# Reading a nanobody interface, edit by edit

A glutamate on a loop, its negative charge beside a patch of hydrophobic side chains, marks this site on the target, an SRPBCC domain-containing protein from Gammaproteobacteria. The binder is a nanobody. All structures and changes in binding here are predicted, not measured.

Target: MIRSNSSTDFESLQVRRFVPASPDCVFRAWTDPEELKKWWGPKGVNCQSVIIDLRVGGQYRIANELPDGSVLWISGTFEIIEKPHLLIYTWIVENESPTTERVEVRFTQLESGTEVVLTHTRIATQVLNEQHQQGWNGCLDGLVASFGNGGYA

Starting binder: QVQLQESGGGLVQAGGSLRLSCAASGRTLGIPPMGWFRKAPGKEREFVAAIRLGSGYTYYADSVKGRFAFSRDNAKNTVYLQMNSLKPEDTAVYYCVATEKLYLFEIKEEDFDYWGQGTQVTVSS

Computed backbone of the complex, before any changes:
Amino acid sequence: MIRSNSSTDFESLQVRRFVPASPDCVFRAWTDPEELKKWWGPKGVNCQSVIIDLRVGGQYRIANELPDGSVLWISGTFEIIEKPHLLIYTWIVENESPTTERVEVRFTQLESGTEVVLTHTRIATQVLNEQHQQGWNGCLDGLVASFGNGGYA
Amino acid sequence: QVQLQESGGGLVQAGGSLRLSCAASGRTLGIPPMGWFRKAPGKEREFVAAIRLGSGYTYYADSVKGRFAFSRDNAKNTVYLQMNSLKPEDTAVYYCVATEKLYLFEIKEEDFDYWGQGTQVTVSS
Repeated sequence: MIRSNSSTDFESLQVRRFVPASPDCVFRAWTDPEELKKWWGPKGVNCQSVIIDLRVGGQYRIANELPDGSVLWISGTFEIIEKPHLLIYTWIVENESPTTERVEVRFTQLESGTEVVLTHTRIATQVLNEQHQQGWNGCLDGLVASFGNGGYA
Repeated sequence: QVQLQESGGGLVQAGGSLRLSCAASGRTLGIPPMGWFRKAPGKEREFVAAIRLGSGYTYYADSVKGRFAFSRDNAKNTVYLQMNSLKPEDTAVYYCVATEKLYLFEIKEEDFDYWGQGTQVTVSS
């Protein structure tokens, strides 16, 4: 069946957090494999491996071990890198995603920290959008916690 | 919207085998996870098996592990549940299910958005 009345078939989401650290620190938390492993993943997911080629056209790959022991690989390609304020990359759950999605992360200096605004677009369905929203909320809570108590969790 | 149609149920003696089929039709993006739940008289619905059709990763309830197996025919958008070494305890209505979620952390009824009408499996002793 063809959707007859929509000019877009994609969903999107936005998540916003305050992080009590500089944009350089938060940007590094996103782009340094060893830093990303410390906060990545909602509850029950173990980040096993992070590979990042941080350049425009470079690829990244993140291994997520699910509670059942299976591994879900997320990967993509960097489209824009404006250190320390903007990161844009593609997003695919390998062997599972119906479309290639897109993530934009903006890091804005505030008086005593950084506002992180994450926008995830080109999501195929509302159900997947809700799943992604829950995942990002969990991940970003972990990011904030990693800085809020001296970064030890 | 996805419609699911089960077939292959019936009456079989203990120790026997049956193959259930579930054909999916309607609007899907990609190959969603599909699975089976069952409802025995006087019991709550329980998980039986599920498969991520893209990757082929499978989940089985402990009570059926080693006896039940998934297979698929992607060209027909159909999954099959081969049920071997059937026991009277396997008697139930079997429901085909599907979800648009990419993966399931824990298998719960609420994770599945689409349910078939059910097919009766009866295992006589």

Numbering is sequential along each chain, with no antibody scheme. The glutamate is the target's Glu96, initially salt-bridged to Arg52 in the binder's CDR2 loop. Each candidate is compared with the parent, the best design so far. Edited residues always belong to the binder.

## CDR3 and its surroundings

Problem: Does L102N compromise binding?

Solution: Yes, predicted binding is compromised. In CDR3, Leu102 rests against the target's Val93, Glu96 and Leu128, with a backbone hydrogen bond to Gln131. The candidate cannot be placed reliably; polar asparagine probably suits this greasy patch poorly.

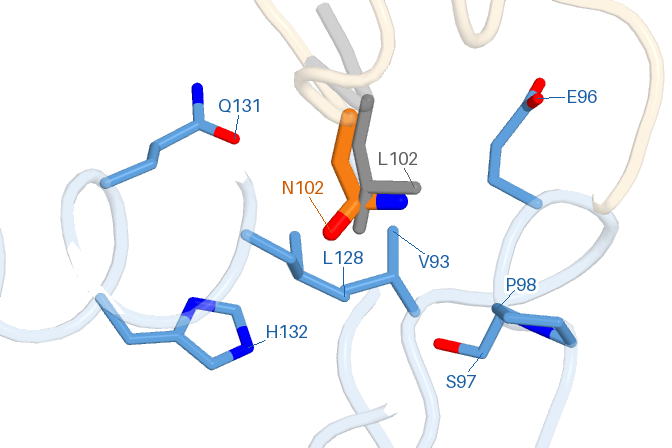
L102N near the target's Val93, Glu96 and Leu128, with the old side chain gray, the new one orange and target residues blue. Here and below, any dashes link polar atoms that lie close in one sampled model; some don't hold up in repeat predictions, and the text doesn't count them.

Problem: In which direction does E110D push binding?

Solution: Nowhere; predicted binding stays about level. Neither acid makes lasting target contact from this CDR3 position, which may be why shortening it matters little.

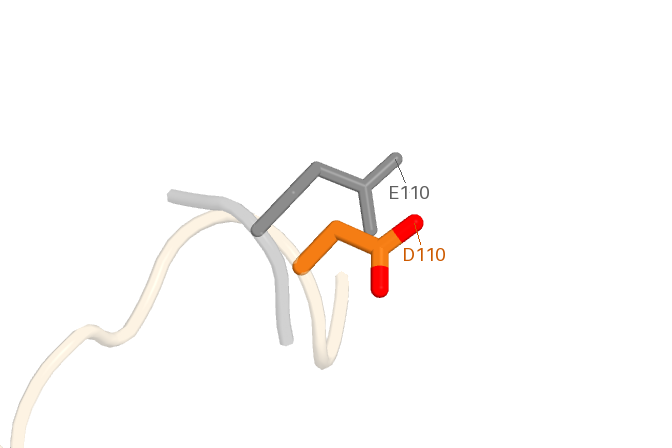
E110D, with no target residue close enough to draw.

Problem: Say whether G30S+F105G hurts or helps binding.

Solution: Neither, by prediction. Gly30 in CDR1 grazes the target's Pro98, while Phe105 in CDR3 lies against Val45, Leu66 and Pro67. Losing that ring looks costly, so the contacts do not explain the tie. The candidate's placement is uncertain, and the parent stays.

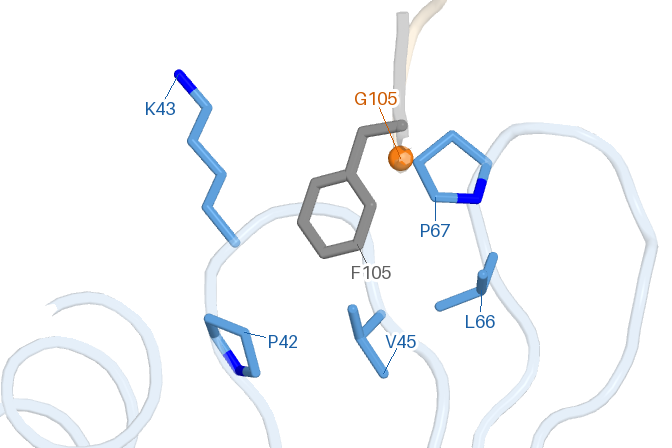
F105G near the target's Val45, Leu66 and Pro67.

## CDR1 and CDR2 against the target's loops

Problem: Explain what P32Y does to binding.

Solution: It enhances predicted binding and enters the parent. In CDR1, Pro32 has no lasting contact, whereas tyrosine just reaches the target's Pro98 and Thr125. Elsewhere, the binder's Tyr103 gains a hydrogen bond to His132, while its Tyr57 stops leaning on Asp68 and its Tyr59 loses a hydrogen bond there. The benefit may partly reflect this resettling.

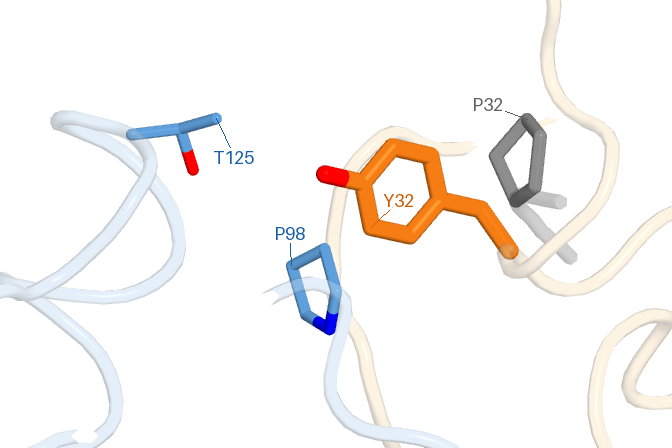
P32Y beside the target's Pro98 and Thr125.

Problem: Does R27L+S55V bind less or more avidly than the parent?

Solution: Far less avidly, as modelled, with no dependable placement. Arg27 in CDR1 has no lasting contact, but Ser55 in CDR2 hydrogen-bonds to the target's Glu96 and pairs backbones with Asn95. Valine lacks the hydroxyl, a plausible cause, though neither edit is tested alone.

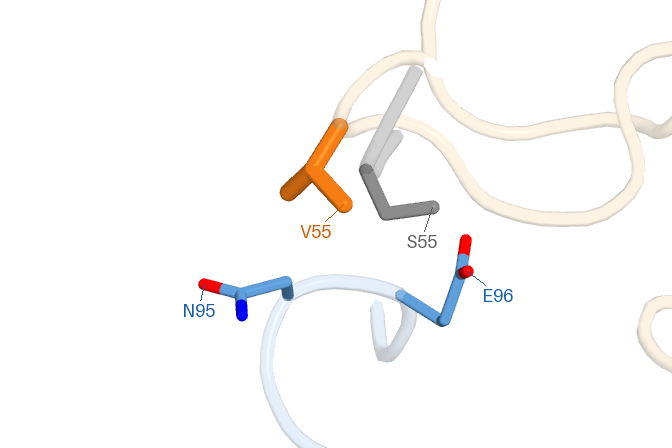
S55V, laid onto the parent's pose, near the target's Asn95 and Glu96.

Problem: Is it correct that G30F+Y59N outperforms the parent?

Solution: Correct; it is predicted to bind better, and both edits carry forward. Gly30 has no lasting contact here, whereas phenylalanine covers the target's Pro98, Ala124 and Thr125. In CDR2, Tyr59 rests on Asp68, which asparagine only brushes. The binder's Leu102 gains contact with Ser97; its Tyr103 gains Leu66 but loses the His132 bond, and its Lys101 leaves Val127. The new ring may bury useful surface, but the pair shares the credit.

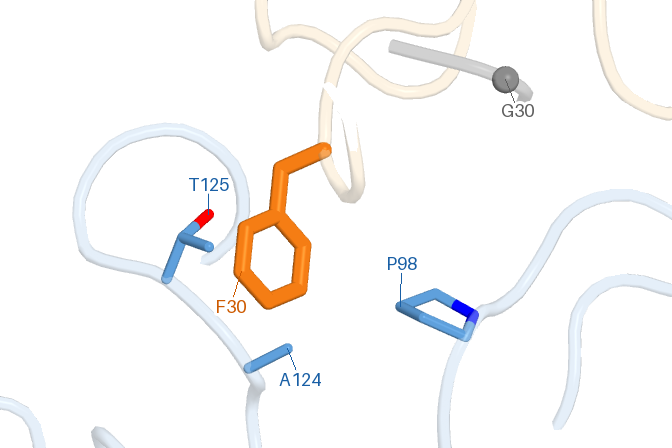
G30F, with the old binder laid onto the new pose, near the target's Pro98, Ala124 and Thr125.

Problem: Tell me if Y57Q compromises binding.

Solution: It doesn't; it strengthens predicted binding and is kept. Tyr57 in CDR2 lies on the target's Ser70 and hydrogen-bonds to the Asp68 backbone. Flexible glutamine bonds to the Val71 backbone instead. The binder's Tyr103 trades Leu66 for Leu128 and His132, perhaps a better seat, although its Leu102 leaves Ser97 and its Arg52 loses the Glu96 salt bridge.

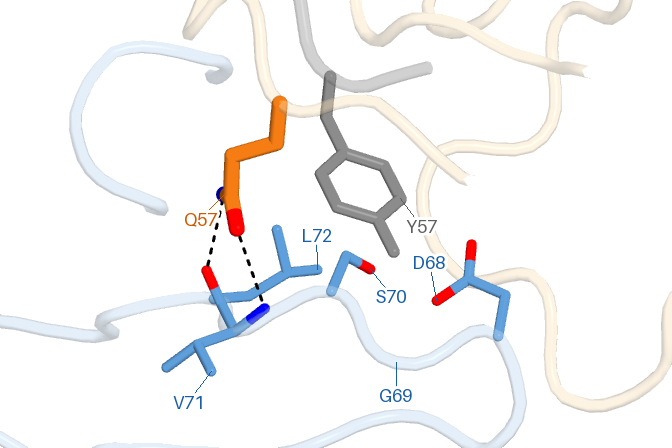
Y57Q near the target's Asp68, Ser70 and Val71.

## Around the target's Glu96 and Gln131

Problem: Which way does R52Q+G54P push binding?

Solution: Sharply downward in the prediction. Arg52 hydrogen-bonds to the target's Ser70 and lies along Leu72 and Glu96; nearby Gly54 skims Asn95 and Glu96. The candidate finds no reliable position. Lost charge or a stiffened CDR2 could each be responsible.

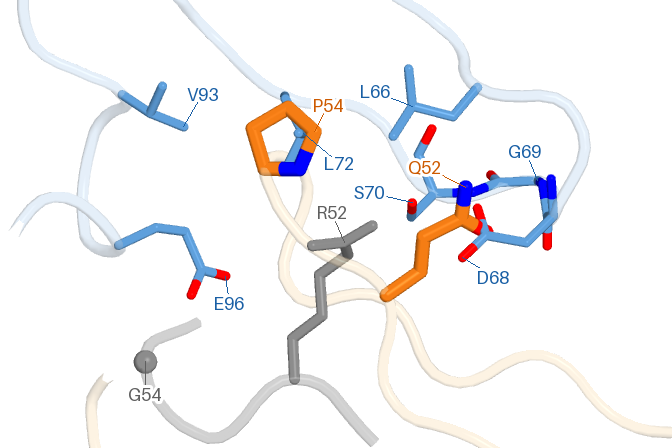
R52Q+G54P, laid onto the parent's pose, near the target's Ser70, Leu72 and Glu96.

Problem: Does R52G hurt or help?

Solution: It hurts predicted binding greatly, leaving the placement uncertain. Glycine offers no side chain to the target's Ser70, Leu72 or Glu96, so arginine seems to matter even without its salt bridge.

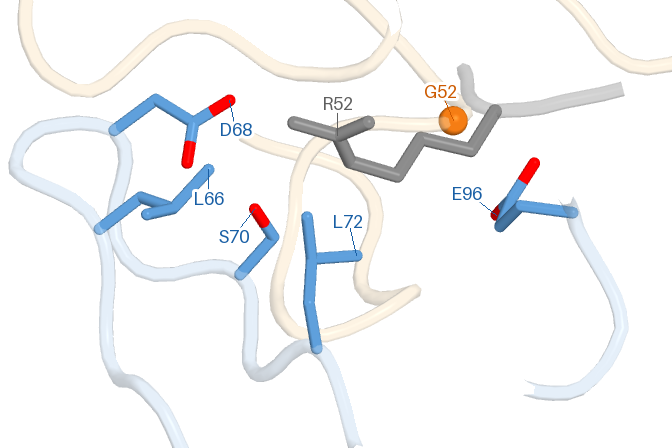
R52G, laid onto the parent's pose, near the target's Ser70, Leu72 and Glu96.

Problem: What does K101E do to binding?

Solution: It severely impairs predicted binding. Lys101 in CDR3 leans on the target's helical Gln131; with glutamate, no convincing complex emerges. A shorter, negative side chain may suit this partly acidic site poorly, though lysine shows no salt bridge.

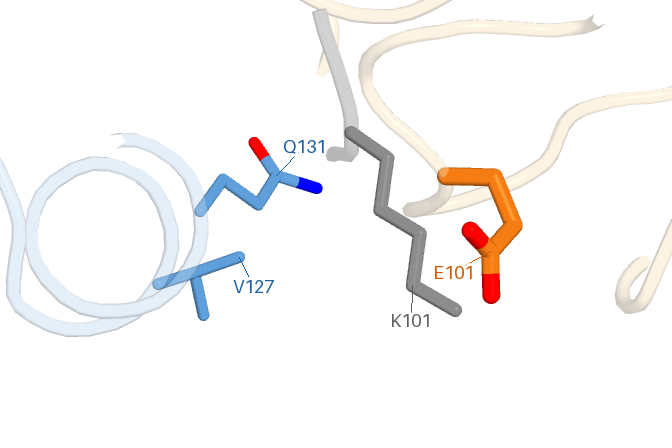
K101E beside the target's Val127 and Gln131.

Problem: May I ask whether R52K binds less or more avidly than the parent?

Solution: Much less avidly, the prediction says, and its placement is unreliable. Lysine keeps the positive charge, so charge alone appears insufficient. Arginine's reach and flat, hydrogen-bonding tip probably fit the space among the target's Ser70, Leu72 and Glu96.

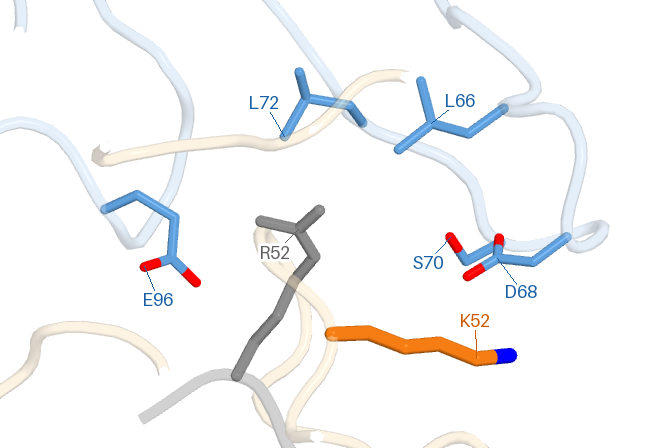
R52K near the target's Ser70, Leu72 and Glu96.

## Across the three binding loops

Problem: Is it correct that F30S+N59Y outperforms the parent?

Solution: Incorrect; it is predicted to underperform by far, with no trustworthy pose. Serine removes the ring covering the target's Pro98, Ala124 and Thr125, while tyrosine replaces the asparagine resting on Asp68. Earlier parents carry Tyr59, which casts suspicion on F30S without isolating it.

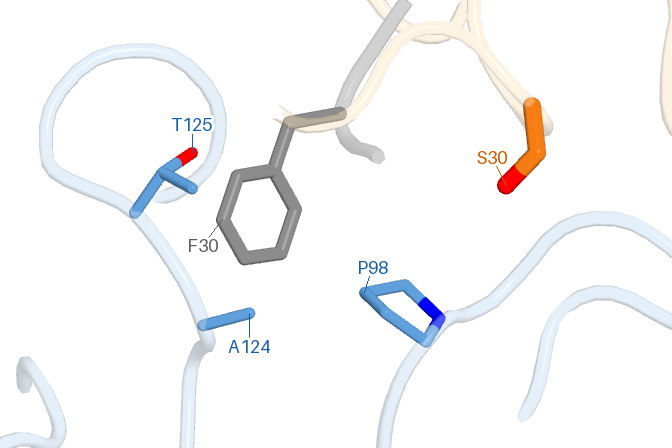
F30S, laid onto the parent's pose, near the target's Pro98, Ala124 and Thr125.

Problem: Does G54L compromise binding?

Solution: Yes, predicted binding falls steeply and the placement becomes uncertain. Gly54 only skims the target's Asn95 and Glu96. Leucine may crowd that loop or disfavor a backbone bend that glycine allows.

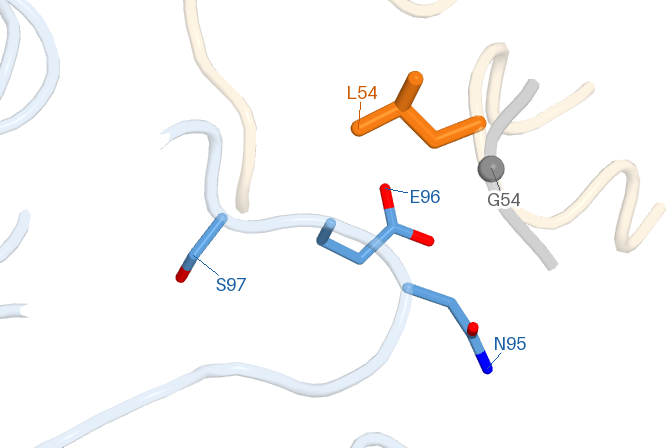
G54L near the target's Asn95, Glu96 and Ser97.

Problem: In which direction does L104E push binding?

Solution: Far downward, as computed, with no settled pose. Leu104 in CDR3 makes only glancing contact with the target's Leu66, too little to explain the loss. An added charge might disturb the loop's shape.

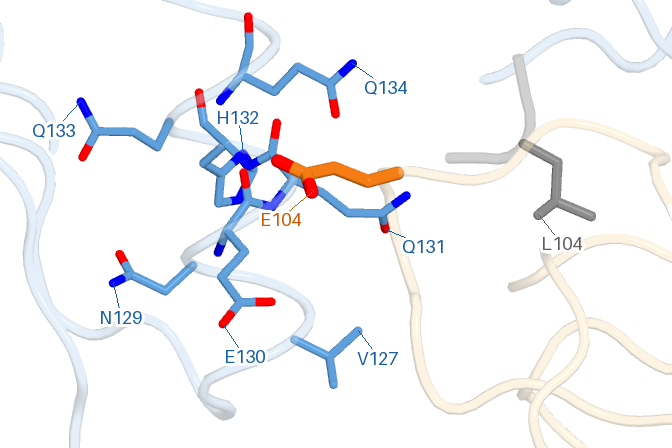
L104E, laid onto the parent's pose, near the target's Glu130, Gln131 and Gln134.

Problem: Say whether N59F hurts or helps.

Solution: Neither; predicted binding is about equal, so Asn59 stays. Both side chains rest on the target's Asp68, though the binder's Tyr103 loses contact with Leu128. Position 59 seems to accept either a ring or an amide.

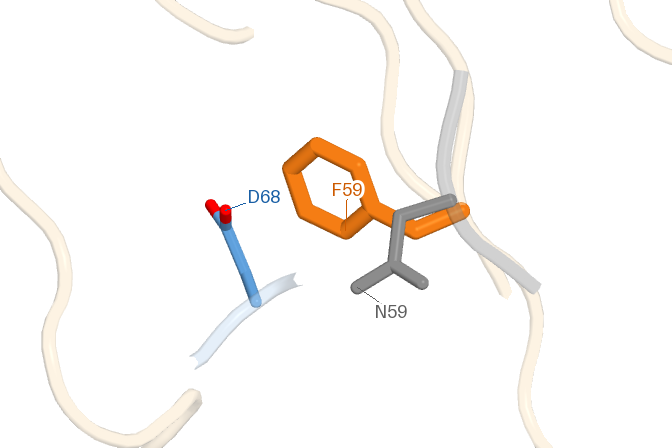
N59F beside the target's Asp68.

Problem: Explain what P33S does to binding.

Solution: It improves predicted binding and is kept. Neither residue holds a target contact, so serine may act by relaxing CDR1. The binder's Tyr32 now lies against Ser97 and its Tyr103 hydrogen-bonds to Trp91, while its Phe30 releases Pro98.

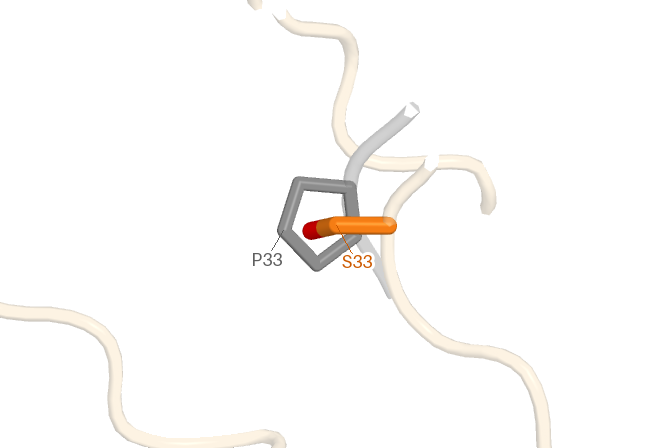
P33S, with no target residue close enough to draw.

## What the target wants

The best design carries G30F+P32Y+P33S+Y57Q+Y59N. It is predicted to bind far better than the start, with a confidently modelled interface.

Final binder: QVQLQESGGGLVQAGGSLRLSCAASGRTLFIYSMGWFRKAPGKEREFVAAIRLGSGQTNYADSVKGRFAFSRDNAKNTVYLQMNSLKPEDTAVYYCVATEKLYLFEIKEEDFDYWGQGTQVTVSS

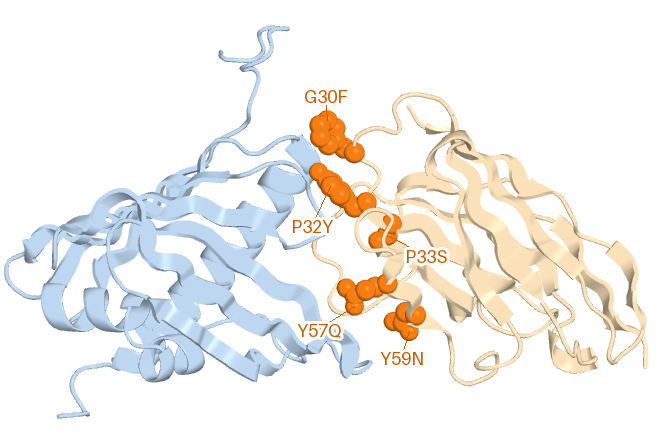
The final complex, target pale blue and binder pale orange, with side chains that differ from the start as orange spheres.

The predictions favor a hydrophobic and aromatic CDR3. The binder's Leu102 meets the target's Val93 and Leu128, and its Tyr103 lies among Leu72, Val93, Leu128 and His132 while bonding to Trp91. Both hold Gln131 through backbone hydrogen bonds. The binder's Phe105 covers Pro42, Val45, Leu66 and Leu72, though its necessity is unproven.

In CDR2, they favor arginine at 52, glycine at 54 and probably serine at 55, all facing the target's Glu96 loop. Glutamine is preferred to tyrosine at 57, although its Val71 bond does not persist in the final model, and position 59 is more forgiving. In CDR1, they favor serine at 33 and rings at 30 and 32, against the target's Ala124, Thr125 and Ser97.

They argue against replacing Arg52, even with lysine, and against bulk at 54, polar asparagine at 102, and glutamate at 101 or 104.